Researcher: The target is a thioredoxin family protein, possibly just one domain of it, and the binder is a nanobody.

Target: MDIKILGTGCCNCLRLEVLVLEVLDELRVRGATVEKVADERTMSYFLVGDSPPGLVINGELVSAGRVPSKSEISRWITKVMGEIEHE

Starting nanobody: QVQLVESGGGLVQAGGSLRLSCAASGYTSSIVVIGWFRQAPGKEREGVAAMNRSGSATLYADSVKGRFTISRDKGKNTVYLQMDSLKPEDTATYYCAAFTRDSDGNYEAQWGQGTQVTVSS

Computed backbone of the complex, before any changes:
């Protein structure tokens, strides 16, 4: 599982970073990699330049311009975990 | 309440290595996420690396990924930042930060005093 948090280090970006790490702990996820990305090219690719933070899970932008709820993040991560089990 | 004390900073030549330590004390079981931030003169403070309570997930800034490694000594409540392949642009004051939940469910940060890292060319 590959997680990217796209942003410029704003307060909401930091909140999302901490929240994702907390959710991964609570769900007992193993093998997750998290990267904070401020690269302008990557942010433009996902069309997030004016709307940080962006949350990308396995290459898919699932949220932009807000800090998602803990339950939303848990649901997205749990969905990816179910997909991994079928492989 | 959590107290954090950083150590291990210093002067090092480009390409060199340093290992920073963050000793956590007090109510350390309340820590949800612990990590490292840095601030260079004239720049905004930026997050460098973090890990969750169990150590099962780590986060790195893209600028340090592959060069810096965050780790933890579970027996001593000490968090480390191993910094390899150091560059002059890594020069900054490095701070340890611990994030906890307050009674309203919001994150609260506790900060250390900072330790200086200087990388000469």
């Amino acid at each position: 599982m590959d997680i990217k948090i796209l942003g410029t280090g704003c307060c909401n970006c930091l909140r999302l970073e901490v929240l994702v790490l907390e959710v991964l702990d609570e769900l007992r996820v193993r093998g997750a990699t998290v990267e904070k990305v401020a690269d302008e090219r990557t942010m433009s690719y996902f069309l997030v330049g004016d709307s940080p933070p962006g949350l990308v899970i396995n290459g898919e932008l699932v949220s932009a311009g807000r800090v998602p709820s803990k339950s939303e993040i848990s649901r997205w991560i749990t969905k990816v975990m179910g997909e991994i089990e079928h492989e | 309440q959590v107290q954090l004390v950083e150590s291990g900073g210093g002067l090092v030549q480009a390409g060199g290595s340093l290992r920073l330590s963050c000793a956590a004390s007090g109510y350390t079981s309340s820590i949800v996420v612990i990590g490292w931030f840095r601030q260079a003169p004239g720049k905004e403070r930026e997050g460098v690396a973090a890990m969750n309570r169990s150590g099962s997930a780590t986060l790195y800034a893209d600028s340090v990924k592959g060069r810096f490694t965050i780790s933890r000594d579970k027996g001593k409540n000490t968090v480390y930042l191993q910094m390899d392949s150091l560059k002059p642009e890594d020069t900054a004051t490095y701070y340890c930060a611990a994030f906890t939940r307050d009674s309203d469910g919001n994150y609260e940060a506790q900060w250390g005093q900072g330790t200086q890292v200087t990388v000469s060319s």

Where does it sit?

Modeller: All structures and binding outcomes here are computed, not measured. Numbering runs sequentially along each chain, with no antibody scheme. The site covers a target helix from Leu14 to Asp25, a loop from Arg28 to Ala32, and the following strand. The starting nanobody is our first reference.

Researcher: In the nanobody's CDR2, serine 54 hydrogen-bonds to target Asp25, serine 56 grazes the target, and threonine 58 pairs backbones with target Val34. Do serine 54 to arginine, serine 56 to isoleucine and threonine 58 to phenylalanine make it stickier?

Modeller: Yes, it is predicted to be stickier, and becomes the reference. Arg54 forms a salt bridge with Asp25, Ile56 lies against the target's Arg28, Val29 and Arg30, and Phe58 keeps the pairing. Charge matching and added burial may both help.

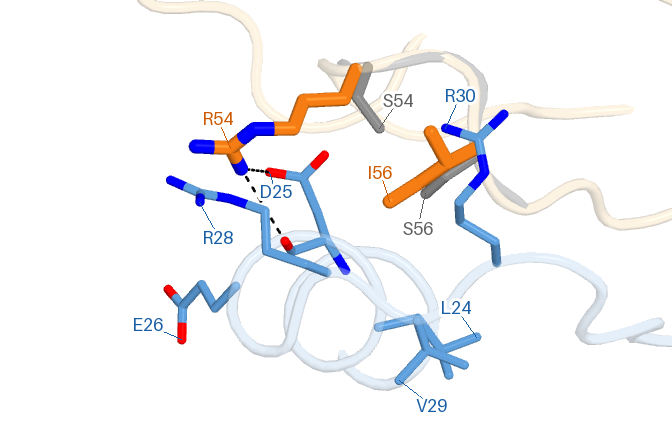
Serine 54 to arginine and serine 56 to isoleucine near target Asp25 and Arg28 to Arg30, with old side chains gray, new ones orange and target residues blue. Each close-up shows one of several predicted models, with close polar atoms joined by dashes; the text counts only contacts that most of the models share.

Researcher: Leucine 59 touches target Glu17, Leu21 and Val34, and CDR3's arginine 101 forms a salt bridge with target Glu22. Do leucine 59 to isoleucine and arginine 101 to leucine gain or lose affinity?

Modeller: Neither, by prediction, so the reference stays. Ile59 adds target Lys36, and Leu101 meets Val18, Leu19 and Glu22. That packing may offset losing the salt bridge and some backbone pairing.

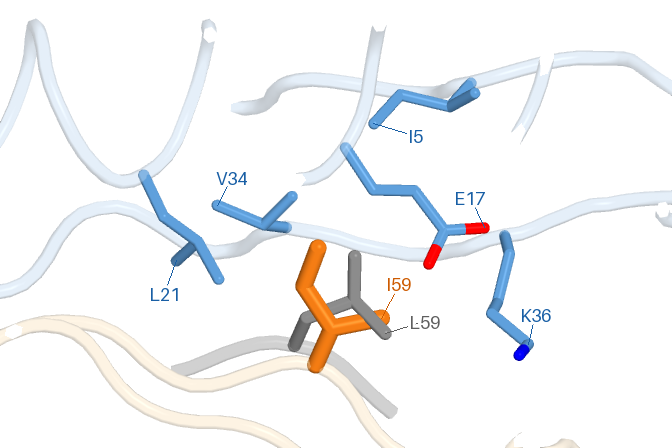
Leucine 59 to isoleucine beside target Glu17, Leu21, Val34 and Lys36.

Researcher: Asparagine 52 hydrogen-bonds to target Leu21's backbone, isoleucine 56 covers the target loop, and arginine 101 pairs with Glu22. Should I prioritize asparagine 52 to leucine, isoleucine 56 to valine and arginine 101 to valine?

Modeller: No, predicted binding falls sharply. No reliable pose emerges, so contacts cannot explain it, though leucine cannot supply asparagine's side-chain hydrogen bond.

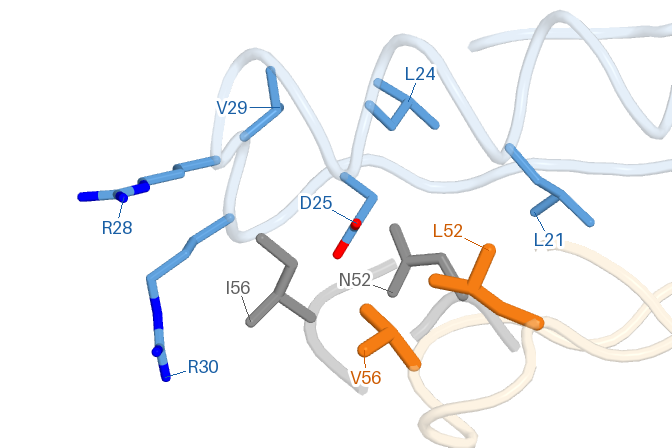
Asparagine 52 to leucine and isoleucine 56 to valine near target Leu21, Asp25 and Val29.

Researcher: Asparagine 52 and arginine 54 both contact target Asp25, while tyrosine 107 touches target Val18 and Leu19 and hydrogen-bonds to Glu22. Is a design with asparagine 52 to glycine, arginine 54 to methionine and tyrosine 107 to serine stickier?

Modeller: No, it is modelled as less sticky. Gly52 and Ser107 hardly reach the target, and Met54 touches Asp25 without a salt bridge. All three losses could contribute.

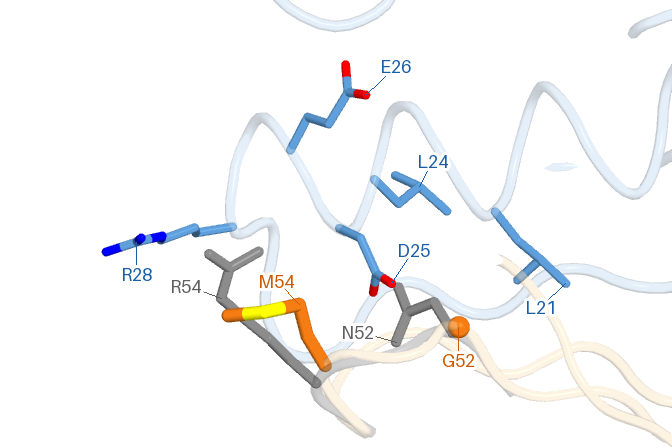
Arginine 54 to methionine and asparagine 52 to glycine near target Leu21, Asp25 and Arg28.

Researcher: CDR1's valine 33 rests on target Val18 and Leu21, alanine 57 on Leu24, and arginine 101 pairs with Glu22. How does affinity respond to valine 33 to isoleucine, alanine 57 to leucine and arginine 101 to lysine?

Modeller: It loses much of its predicted affinity, with no dependable placement. Two changes are conservative, so crowding by Leu57 is a suspect, though unproven.

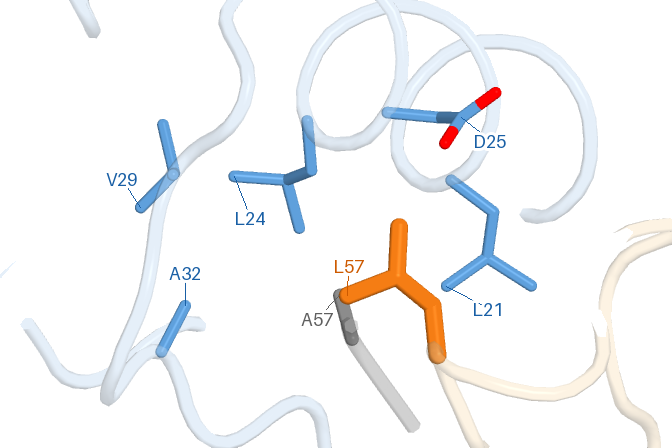
Alanine 57 to leucine near target Leu24, Val29 and Ala32.

Researcher: Valine 32 and arginine 53 only brush target Glu22 and Asp25, respectively, and tyrosine 107 bonds to Glu22. Are valine 32 to histidine, arginine 53 to lysine and tyrosine 107 to phenylalanine a priority?

Modeller: Not particularly; predicted binding is about unchanged, and the reference stands. Lys53 stays peripheral. Phe107 keeps the packing without the hydrogen bond, while His32 gains one to Glu22, perhaps compensating.

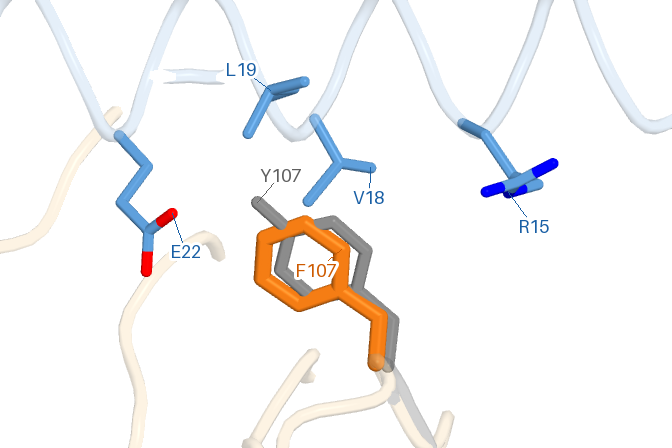
Tyrosine 107 to phenylalanine beside target Val18, Leu19 and Glu22.

Researcher: Valine 33 sits on target Val18 and Leu21, and arginine 53 skims Asp25. Do valine 33 to threonine and arginine 53 to tryptophan make it stickier?

Modeller: No, far less sticky in the prediction, which finds no settled pose. A hydroxyl against that nonpolar patch may be costly, or tryptophan may not fit.

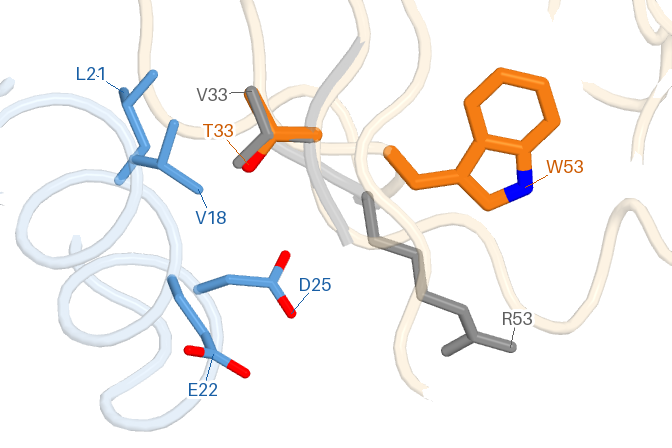
Valine 33 to threonine and arginine 53 to tryptophan, laid onto the reference pose near target Val18, Leu21 and Asp25.

Researcher: Isoleucine 56 covers the target loop, phenylalanine 58 pairs with Val34, and tyrosine 107 lies along the helix. Is affinity gained or lost with isoleucine 56 to asparagine, phenylalanine 58 to tyrosine and tyrosine 107 to arginine?

Modeller: The predicted loss is large. Asn56 hydrogen-bonds to the backbones of target Leu24 and Val29, Tyr58 keeps the pairing, and Arg107 forms a salt bridge with Glu22. But packing against Arg28, Arg30 and Leu19 goes, and the polar contacts apparently cannot replace it.

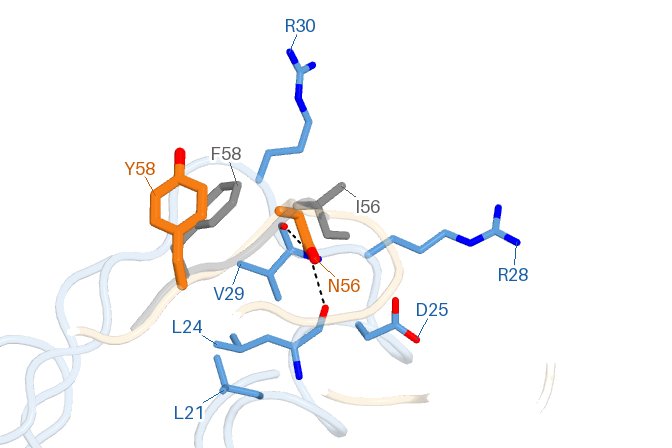
Isoleucine 56 to asparagine and phenylalanine 58 to tyrosine near target Leu24 and Arg28 to Arg30.

Researcher: Valine 33 touches target Val18 and Leu21, alanine 57 touches Leu24, and glycine 105 has no steady partner. Should I prioritize valine 33 to methionine, alanine 57 to serine and glycine 105 to tyrosine?

Modeller: Yes, predicted binding rises, making this the reference. Met33 keeps both contacts, and Tyr105 just reaches target Arg15. Ser57 hydrogen-bonds to the backbones of Val29 and Ala32, so a small hydroxyl seems to suit this loop, though its contribution is not isolated.

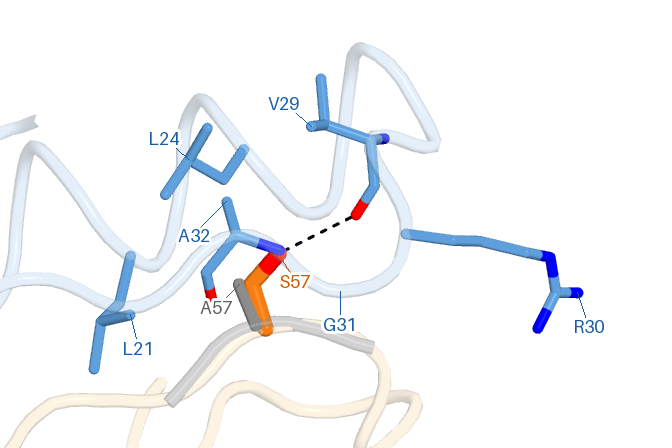
Alanine 57 to serine beside target Leu24, Val29 and Ala32.

Researcher: Asparagine 52 still bonds to target Leu21, and tyrosine 107 now rests on Leu14, Arg15 and Val18. Do asparagine 52 to arginine and tyrosine 107 to glutamate make it stickier?

Modeller: No, it is expected to be far less sticky, and its placement is uncertain. Arginine may crowd the helix, and glutamate would put charge against nonpolar residues.

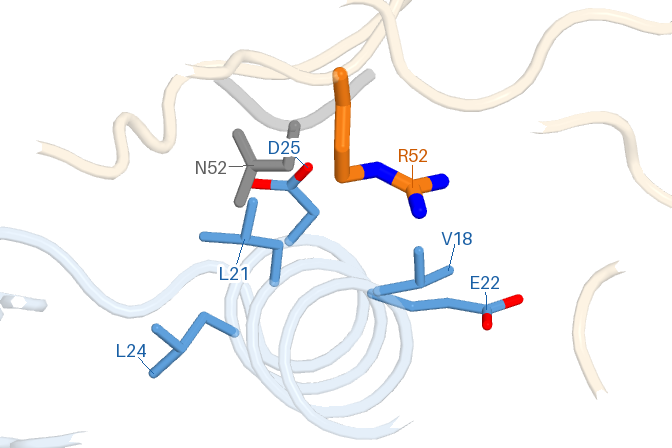
Asparagine 52 to arginine near target Leu21, Leu24 and Asp25.

Researcher: Methionine 33 covers target Val18 and Leu21, serine 57 bonds to the loop, and arginine 101 pairs with Glu22. What happens to affinity with methionine 33 to arginine, serine 57 to tyrosine and arginine 101 to asparagine?

Modeller: Predicted affinity drops steeply, leaving no trustworthy pose. Buried charge at 33, bulk at 57 and the missing salt bridge are all possible causes.

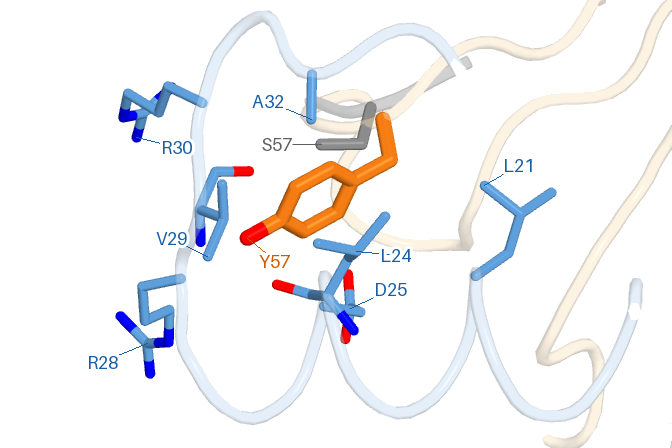
Serine 57 to tyrosine, laid onto the reference pose near target Leu24, Val29 and Ala32.

Researcher: Phenylalanine 99 touches target Leu14 and Val18, asparagine 52 holds Leu21, and arginine 101 holds Glu22. Should I prioritize asparagine 52 to serine, phenylalanine 99 to valine and arginine 101 to serine?

Modeller: No, computed binding falls a long way. Ser52 bonds to target Asp25 instead, Val99 loses Leu14, Ser101 has no steady contact, and the nanobody's Arg54 loses its salt bridge. The shorter side chains probably cover too little of the helix.

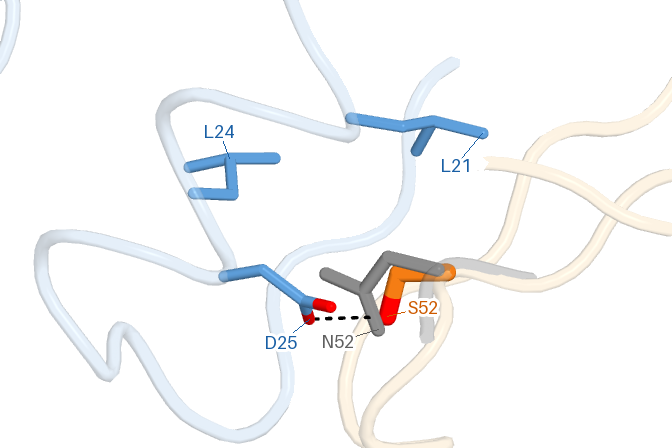
Asparagine 52 to serine beside target Leu21, Leu24 and Asp25.

Researcher: Phenylalanine 58 pairs backbones with target Ala32 and Val34, aspartate 104 has no steady contact, and tyrosine 105 grazes Arg15. Do phenylalanine 58 to tryptophan, aspartate 104 to tyrosine and tyrosine 105 to phenylalanine make it stickier?

Modeller: No, the prediction is far less sticky, without a credible pose. The old side chains touch little, so contacts leave this unexplained.

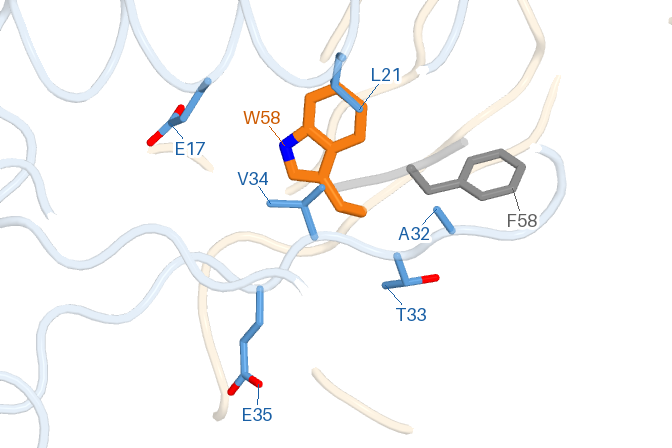
Phenylalanine 58 to tryptophan, laid onto the reference pose near target Ala32, Thr33 and Val34.

Researcher: Tyrosine 107 lies on target Leu14, Arg15 and Val18, while alanine 109 has no steady partner. Do tyrosine 107 to phenylalanine and alanine 109 to valine gain or lose affinity?

Modeller: The design gains predicted affinity and becomes the reference. Phe107 keeps those contacts, Val109 adds none, and the nanobody's Tyr105 now meets target Leu19 and Val67. CDR3 may seat better, but the earlier design containing Phe107 comes out level, so that mutation cannot take sole credit.

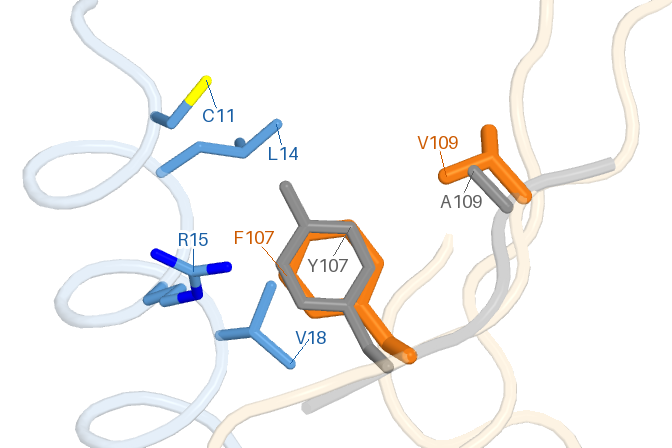
Tyrosine 107 to phenylalanine and alanine 109 to valine, with target Leu14, Arg15 and Val18.

Researcher: Isoleucine 56 spans target Arg28 to Gly31, and phenylalanine 99 covers Leu14 and Val18. Should I prioritize isoleucine 56 to tyrosine and phenylalanine 99 to glycine?

Modeller: No, predicted binding falls heavily, and no pose is convincing. Glycine probably leaves a hole over the helix, and tyrosine may fit the loop poorly.

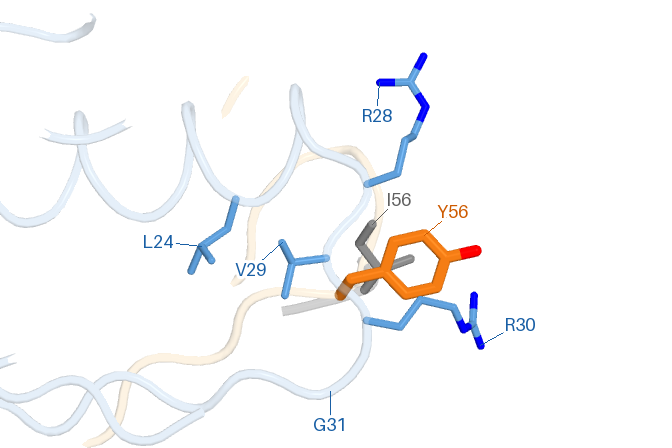
Isoleucine 56 to tyrosine, laid onto the reference pose near target Arg28 to Gly31.

Researcher: Isoleucine 56 lies on the target loop, phenylalanine 107 on Leu14, Arg15 and Val18, and valine 109 lacks a steady contact. Do isoleucine 56 to serine, phenylalanine 107 to tyrosine and valine 109 to isoleucine make it stickier?

Modeller: No, it is modelled as far less sticky. Ser56 bonds to target Val29's backbone but covers less of the loop. Tyr107 trades Leu14 and Arg15 for Glu22, Ile109 adds no contact, and the nanobody's Tyr105 loses Leu19. Reduced packing is the likely cost.

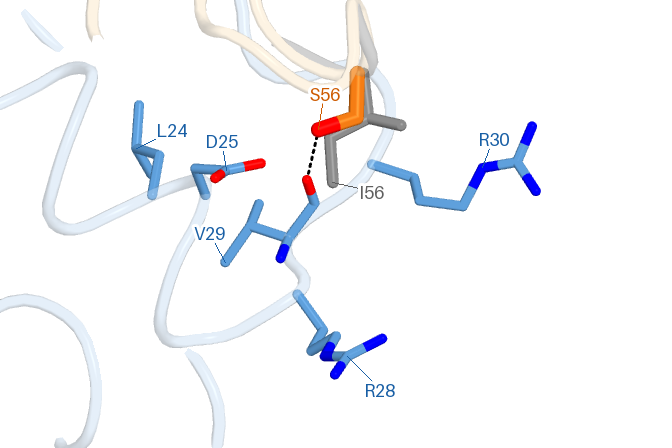
Isoleucine 56 to serine near target Arg28, Val29 and Arg30.

Researcher: Which design is best overall?

Modeller: The reference carrying Met33, Arg54, Ile56, Ser57, Phe58, Tyr105, Phe107 and Val109. It has a confident modelled interface and is predicted to bind far better than the start.

Final nanobody: QVQLVESGGGLVQAGGSLRLSCAASGYTSSIVMIGWFRQAPGKEREGVAAMNRRGISFLYADSVKGRFTISRDKGKNTVYLQMDSLKPEDTATYYCAAFTRDSDYNFEVQWGQGTQVTVSS

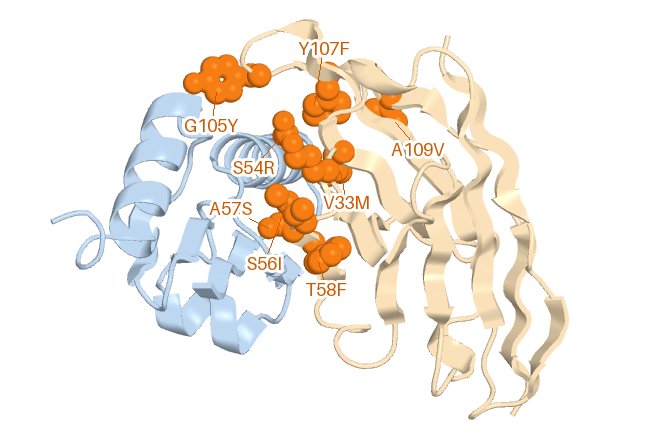
The final complex, with the target pale blue, the nanobody pale orange and side chains differing from the start as orange spheres.

Researcher: What does this target want from a binder?

Modeller: The predictions favor nonpolar cover for its helix: nanobody Met33, Leu59, Phe99, Tyr105 and Phe107 over target Leu14, Val18, Leu19 and Leu21. Nanobody Arg54 and Arg101 match the acidic Asp25 and Glu22, although leucine at 101 is tolerated in one design, and Asn52 bonds to the helix backbone. The target loop suits hydrophobic isoleucine at 56 and small, hydrogen-bonding serine at 57. Nanobody positions 58, 60 and 62 pair backbones with the target from Ala32 to Lys36.

They disfavor designs that replace Asn52 or Ile56, put bulk at 57, shrink Phe99, or place strongly polar side chains at 33 or 107. Since the mutations come in groups, each preference remains an inference.